# A minibinder on the sheet and loops of a Roseimicrobium lipoprotein-sorting protein

The surface covered by this binder was a stretch of β-sheet and its adjoining loops, a mix of acidic, basic and aromatic side chains. It belonged to an outer membrane lipoprotein-sorting protein from Roseimicrobium, whose sequence here may represent a single domain. Every structure and binding effect described below was computed, not measured.

Target sequence: MNPFAAASSRVTAFACVAATLLASPFSVGAGEEYHGDFVAGALKYSRDLAAQHHLVAHVSITTPEGKALKFQYDQYPEVERIKVDDELAFAKKRGGKWIMSNDWGKTGKNLDAEEALDYDTLASFVHAPLNSVTEVRDASQGGTFMRLLNHSHEDGRERFVFEKSREQPKSDHVYPCFLFERYKNSEIAQPLLSGFKGPLYTGDRILMVSISYEYRVAQAGRSRVRLVEASREMTAPLSLIASR

Starting design, a 93-residue minibinder: MSVKEFLEERLSVDKDRARKLAEFRSERSGTVYEVYVIPLPPYYDLQEFLIVLVRVDPEGNIRHVARQAESEEEADRAIERYERMARELAEEA

Backbone model:
């Protein structure tokens, strides 16, 4: 394989995975109201930890044109960083602008305003699930609920899979799914958002996005102590739910 | 322009931290393939590296591909991969 051929884009075909809980009328109707407060609390806790520590997100995006993009997002309280294709790094210090930088924004090459806006947009995809509204009710369209699809325990982890769904979900629609995790022996009181799959919106466009989240303590010599590791289990719980 | 100066300009790295690990020359074309490792400035306890494969044409044109690594283990795997690629490219396989 010749890496010096003309610049190639990685093509990643991601199916947006949405688990639909089948044939469980009790779980569809019985628990949806109780989950709104739980999910809202877990999202707030996740946002608070992300703002105080080191958030790592691995993002995969498929555009409507079928183009694939993958990036890693890092956030510390004083700086954000995006790594595209494991080659180029871009950083934005608090109150500053995006620059191309391999030293977290201390030095680097300026970007024009259009390029900088693109990186603001990518960062916004990481934060959109964290800022999700957990319940929306509209009498003309029924309610929107955080529907529990799966609750499990494995390898010392408690896992919750929620779908941001409607009271009567349509089988031909893709609804966003949220994975929350908590280690049994962790000091954390609530589960953290560790995964998201589904559509996200930017302007008039709908993008199919898959995100894994990891939270690390941000102290000198301790940034690699993990509160919750990014989990590949997002696909396993969904496949278990999808089995019929 | 030297390869290290090229890397500094293109990747926003400190050229003095770049170490050449391997070099392979095509006997047929005279093209040179080089593999570099560049430790990046640490942030908190995170030590990262850039692993770079460079092609230098007989005319002096420099091209590159690169990969970041978050640990020495990842860096070692990327180095092995790039050294294999550089050797194969120099042999024109």
């Amino acid at each position: 394989m010749n890496p010096f051929a003309a610049a190639s884009s990685r093509v990643t075909a991601f199916a947006c995975v949405a688990a639909t809980l089948l044939a469980s009328p009790f779980s569809v109707g019985a628990g949806e109201e109780y989950h709104g407060d739980f999910v809202a609390g877990a999202l707030k806790y996740s946002r608070d930890l992300a703002a105080q520590h080191h958030l790592v997100a691995h993002v995969s995006i498929t555009t409507p044109e079928g183009k694939a993009l993958k990036f890693q997002y890092d956030q510390y309280p004083e700086v954000e960083r995006i790594k595209v294709d494991d080659e180029l790094a871009f950083a934005k210090k608090r109150g500053g602008k995006w620059i191309m930088s391999n030293d977290w924004g201390k030095t680097g090459k300026n970007l024009d305003a259009e390029e900088a806006l693109d990186y603001d947009t990518l960062a916004s995809f990481v934060h959109a699930p964290l800022n999700s509204v957990t319940e929306v009710r509209d009498a003309s369209q029924g309610g929107t609920f955080m529907r529990l699809l799966n609750h499990s325990h494995e390898d010392g982890r408690e896992r919750f899979v929620f779908e941001k769904s409607r009271e009567q979900p349509k089988s031909d629609h893709v609804y966003p799914c949220f994975l929350f995790e908590r280690y049994k022996n962790s000091e954390i009181a609530q589960p953290l958002l560790s995964g998201f799959k589904g559509p996200l919106y930017t302007g008039d466009r709908i993008l199919m996005v898959s995100i894994s989240y990891e939270y690390r303590v941000a102290q000198a010599g301790r940034s690699r102590v993990r509160l919750v590791e990014a989990s590949r289990e997002m696909t396993a719980p969904l496949s278990l739910i999808a089995s019929r | 322009m030297s390869v290290k100066e090229f890397l500094e300009e293109r990747l926003s790295v400190d050229k003095d931290r770049a170490r050449k690990l391997a070099e392979f020359r095509s006997e047929r074309s005279g093209t040179v393939y080089e593999v570099y490792v560049i430790p990046l400035p640490p942030y908190y306890d995170l030590q990262e590296f850039l692993i770079v494969l460079v092609r230098v044409d007989p005319e002096g044109n420099i091209r590159h591909v690169a990969r970041q690594a978050e640990s020495e283990e990842e860096a070692d795997r990327a180095i092995e991969r790039y050294e294999r690629m550089a050797r194969e490219l120099a042999e024109e396989a």

Each variant made one swap in the running best and was compared with it.

## The target's N-terminus and the binder's loops

Taken on its own, R55W appeared binding-neutral in the prediction. The binder's R55, in strand 3, had rested against F4 near the target's N-terminus, whereas tryptophan found no lasting partner. Salt bridges appeared elsewhere, from binder E9 to target K109 and binder R10 to target E87, without a net benefit. The swap was not kept.

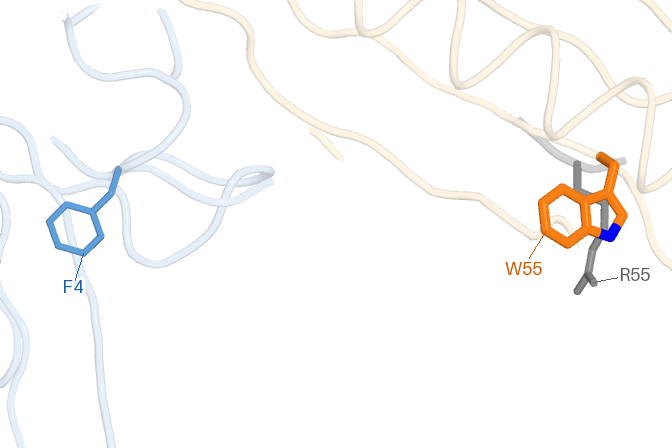
R55W near target F4, with the old side chain in gray, the new one in orange and target residues in blue, as in all the close-ups. Only one of the repeated predictions is pictured each time, with dashes for its possible hydrogen bonds; only those that persist from model to model count as bonds in the text.

Variant E70V lowered predicted affinity and was dropped. From a binder loop, E70 had formed salt bridges with target K83 and R216 and a hydrogen bond with target Q72. Valine can do neither, which probably explained the loss, although the variant could not be placed reliably enough to read its contacts.

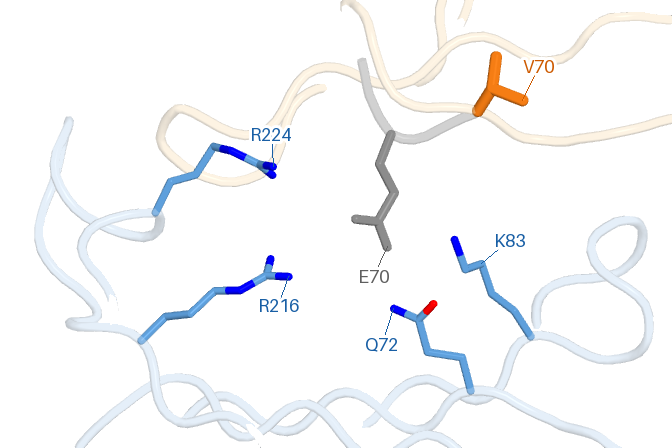
E70V laid onto the earlier design's pose, with target Q72, K83, R216 and R224.

With D45L introduced, the computed verdict was impairment. The binder's loop residue D45 had lain against target G221 and R224, hydrogen bonding to S223 and to the backbone of S223 and R224. Leucine's side chain cannot accept hydrogen bonds, a plausible cause, but here too the binding geometry was uncertain. Aspartate stayed.

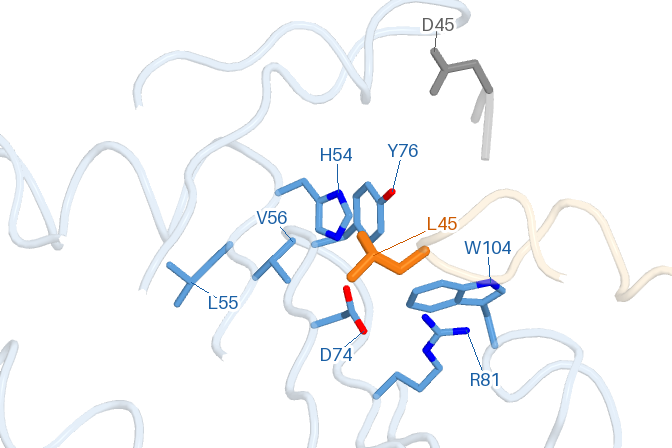
D45L laid onto the earlier design's pose, with target H54, L55, V56, D74, Y76, R81 and W104.

By itself, L53V left predicted binding about the same. Shortening this strand 3 side chain removed the binder residue's contact with target F4. Together with R55W, this suggested that individual contacts with F4 contributed little. The starting design remained the running best.

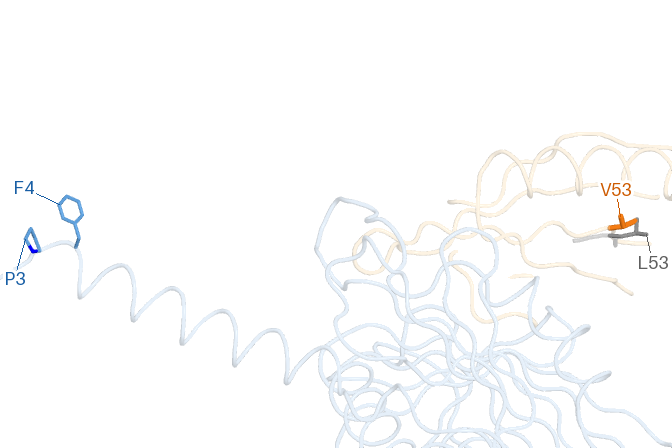
L53V beside target P3 and F4.

## Strand 4 and the loops around it

Variant Q68F raised predicted affinity by a large margin and became the running best. In the binder's strand 4, glutamine had hydrogen bonded to target K83 and N102, touched D86, and paired with D86 backbone to backbone. Phenylalanine kept the backbone pairing and spread across target K83, D86, E87 and L88. Even charged residues have nonpolar stretches that a flat ring can cover, and that coverage apparently outweighed the lost side-chain hydrogen bonds.

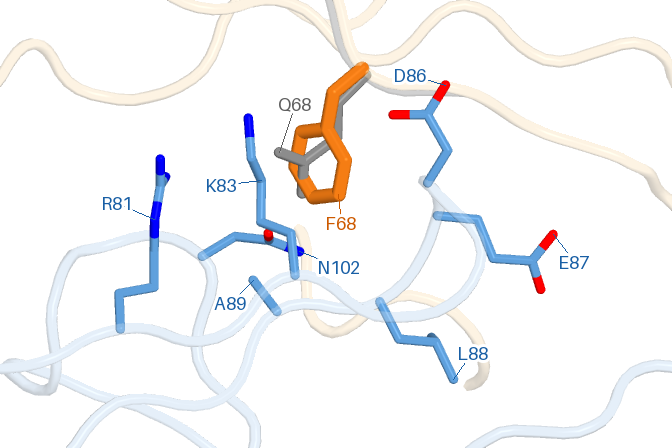
Q68F among target R81, K83, D86, E87, L88, A89 and N102.

When Q47E was introduced, the prediction was essentially no change. Neither side chain at this binder loop position engaged the target consistently, so the added charge had no evident partner. Binder Y44 lost contact with target A218 at no apparent cost, and the swap was left behind.

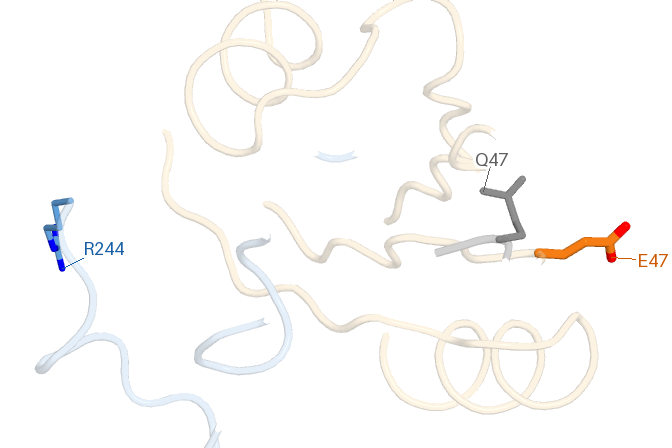
Q47E with target R244.

Taken alone, F68D was predicted to disfavor binding. The binder's aspartate kept the backbone pairing and formed a salt bridge with target K83, but gave up the ring's contacts with target E87 and L88. It also put negative charge close to target D86, whose salt bridge with binder R67 disappeared. Pairing with one charge in this mixed patch seemed a poor trade for lost coverage and likely repulsion, so F68 stayed.

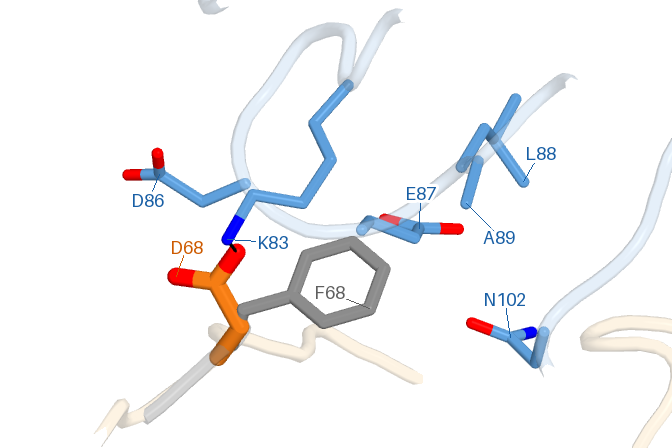
F68D among target K83, D86, E87, L88, A89 and N102.

Variant Y43V sharply decreased predicted affinity. The binder's loop tyrosine had nestled against target Y76, V79 and W104 while hydrogen bonding to E78. Valine still touched Y76 and W104 but reached neither V79 nor E78. The binder moved on the target, and binder L46, R67 and E70 lost contacts too. Tyrosine was retained and looked like an anchor, though this swap could not separate the value of its ring from that of its hydroxyl.

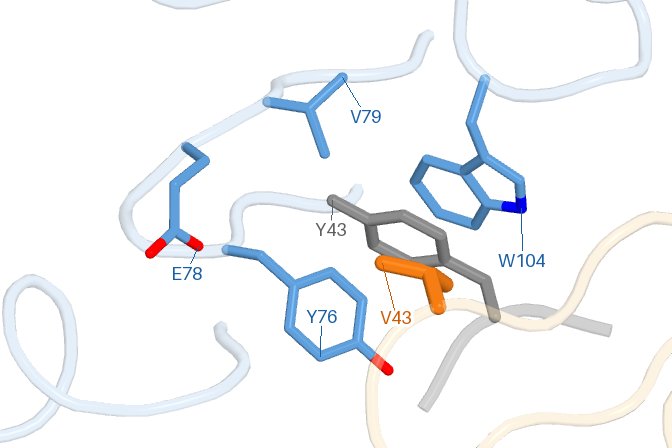
Y43V with target Y76, E78, V79 and W104.

With L40M in place, binding was predicted to suffer, and the swap was discarded. Both side chains at this binder loop position lay against target N102, so the local contacts did not explain the result. Binder F68 did lose touch with target L88, which may have reflected an indirect disturbance from the more flexible methionine.

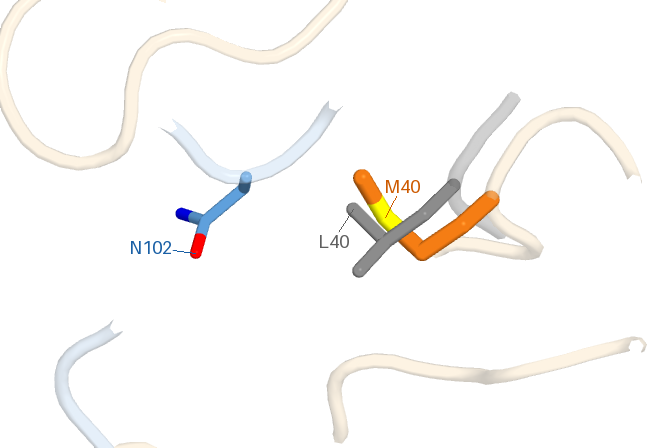
L40M beside target N102.

On its own, H64S appeared to favor binding in the model, and it joined the running best. Histidine in the binder's strand 4 had hydrogen bonded to target E87, while serine only grazed E87 and F4. Binder R10 now formed a salt bridge with E87, so the smaller residue may have made room for a charged partner. That explanation was tentative, since the same bridge had appeared with R55W and brought no gain.

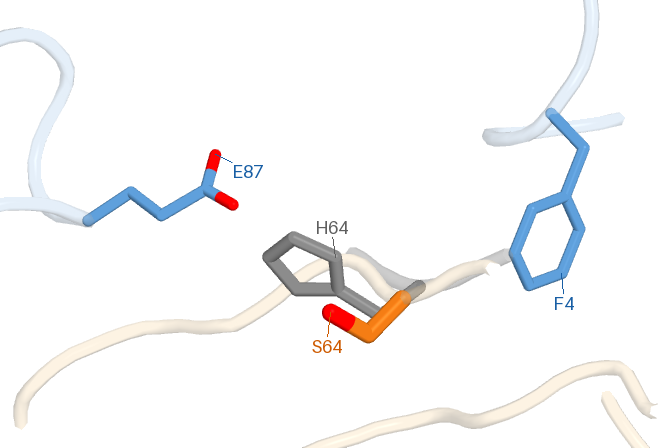
H64S with target F4 and E87.

Variant Y44R roughly matched the running best in predicted affinity and was not adopted. The binder's loop tyrosine had touched target Y76 and E78 and hydrogen bonded to E78. Arginine kept the Y76 contact and formed a salt bridge with E78 instead. Either long side chain with a hydrogen-bond donor seemed able to serve here.

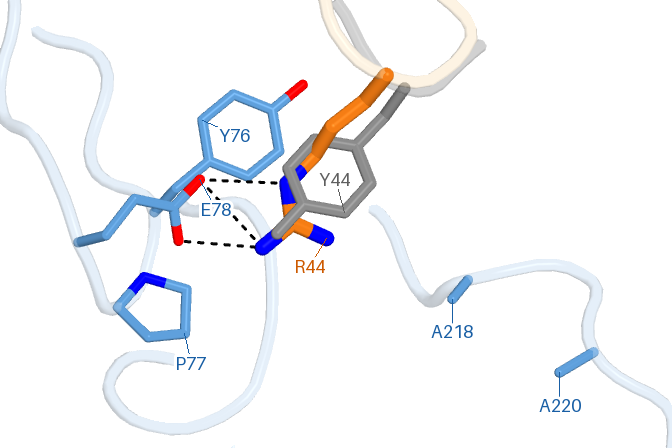
Y44R with target Y76, P77, E78, A218 and A220.

When F68L was introduced, the computed verdict was severe impairment. Leucine preserved the binder's backbone pairing with target D86, but its side chain touched only K83. The binder settled differently, losing the salt bridges from its E9 and R10 and bringing its E70 near the like-charged target D74. Hydrophobicity alone was evidently insufficient. Across the residues tried at position 68, the breadth of the aromatic ring best explained the preference for phenylalanine, which stayed.

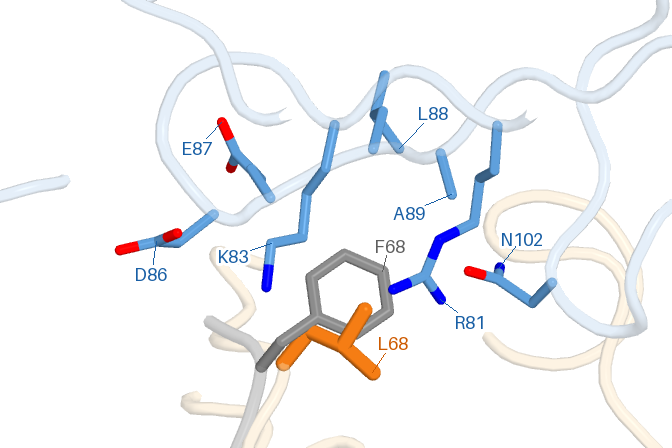
F68L among target R81, K83, D86, E87, L88, A89 and N102.

Taken by itself, E70W was predicted to disfavor binding strongly. The binder's tryptophan lay against target H54, V56, Q72 and R216, but the salt bridges with K83 and R216 were gone. Binder S12, V13 and L40 also lost contacts with target M100 and N102. Since both a small and a large uncharged replacement had fared worse, this site probably needed the carboxylate, and E70 was kept.

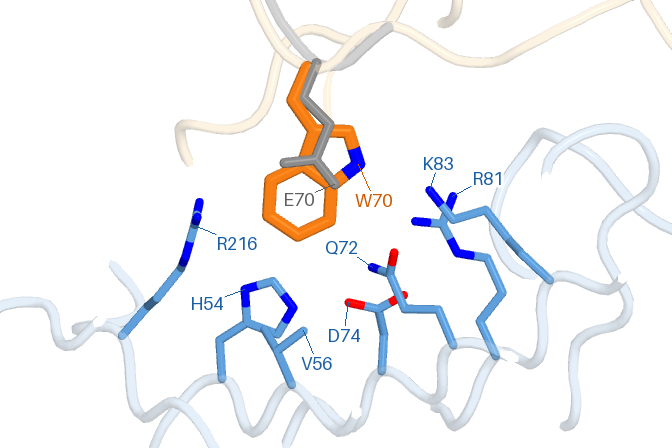
E70W among target H54, V56, Q72, D74, R81, K83 and R216.

## Helix 1 and the loop that follows it

Variant S12A increased predicted affinity and was carried forward. The binder's serine, in the loop after helix 1, had touched target M100 and hydrogen bonded to its backbone. Alanine kept only the nonpolar contact, and elsewhere binder E70 lost its hydrogen bond to target Q72. The contacts offered no clear reason for the gain, though a methyl group may sit against methionine more cheaply than a hydroxyl that must shed water.

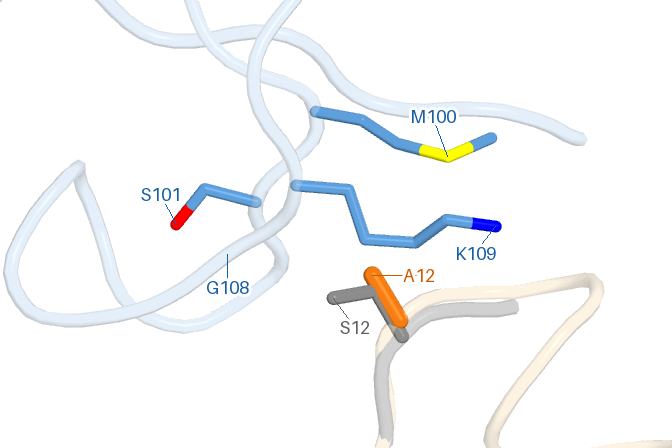
S12A with target M100, S101, G108 and K109.

With A12W introduced, the prediction was weaker binding. Tryptophan left target M100 for G108 and K109, and its backbone hydrogen bonded to target N102. Binder E9 lost both its salt bridge and its backbone hydrogen bond to K109, and binder V13 lost contact with N102. The bulky ring seemed to displace its neighbors' interactions, so alanine stayed.

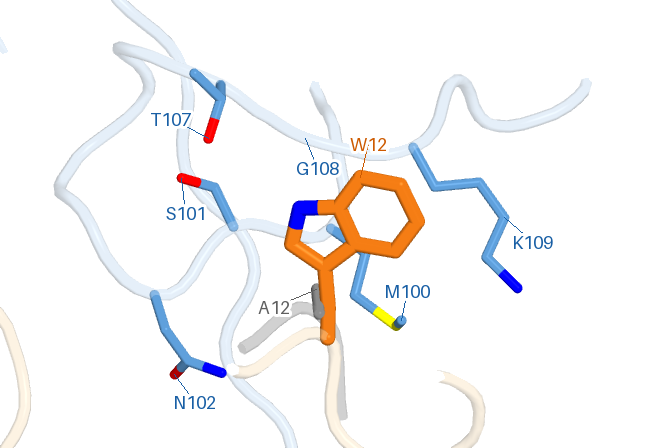
A12W among target M100, S101, N102, T107, G108 and K109.

In isolation, R10K appeared neutral for predicted binding. Lysine in the binder's helix 1 formed a salt bridge with target E87, just as arginine had, suggesting that either positive side chain would do. The running best kept R10.

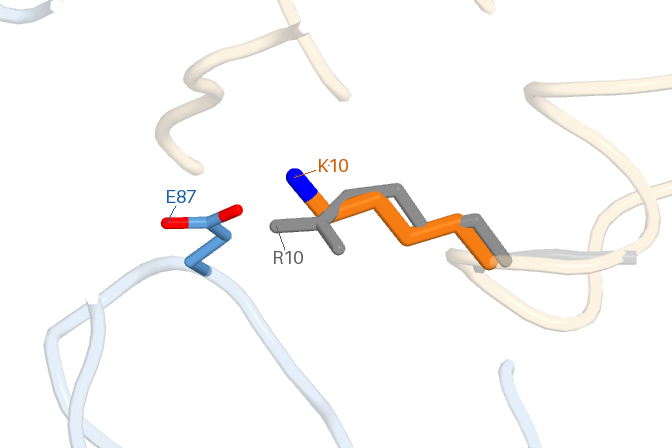
R10K with target E87.

## What this surface wants from a binder

The best design overall was Q68F+H64S+S12A. It was predicted to bind far better than the start, with a confidently modelled interface.

Final design: MSVKEFLEERLAVDKDRARKLAEFRSERSGTVYEVYVIPLPPYYDLQEFLIVLVRVDPEGNIRSVARFAESEEEADRAIERYERMARELAEEA

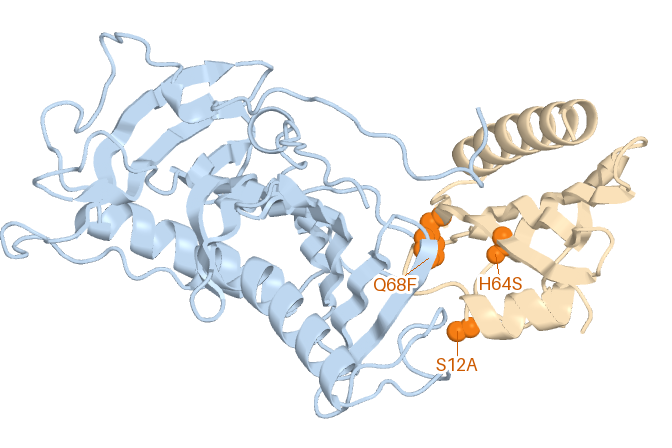
The whole final complex, with the target in pale blue, the binder in pale orange and the side chains that differ from the start as orange spheres.

The predictions favored an interface carried by binder positions 68, 43 and 70. Position 68 wanted a phenylalanine ring across target K83, D86, E87 and L88, on a strand paired with the backbone of D86. Position 43 wanted tyrosine against target Y76, V79 and W104, with its hydroxyl available to E78. Position 70 wanted an acid facing target K83 and R216. Binder E48 also paired with target R81 and K83, and binder R67 with D86, though neither was varied.

Around these, the predictions favored small residues on the binder: alanine at 12 and serine at 64. Leucine was preferred to methionine at 40, and aspartate to leucine at 45, although D45 had no persistent contact in the final model. Binder position 44 accepted tyrosine or arginine and position 10 arginine or lysine, while the swaps at 47, 53 and 55 made little difference.

The changes to avoid, by these predictions, were giving up the binder's aromatic rings at 43 or 68, placing an acid against target D86, removing the charge at binder position 70, and crowding target K109 with a bulky residue at binder position 12.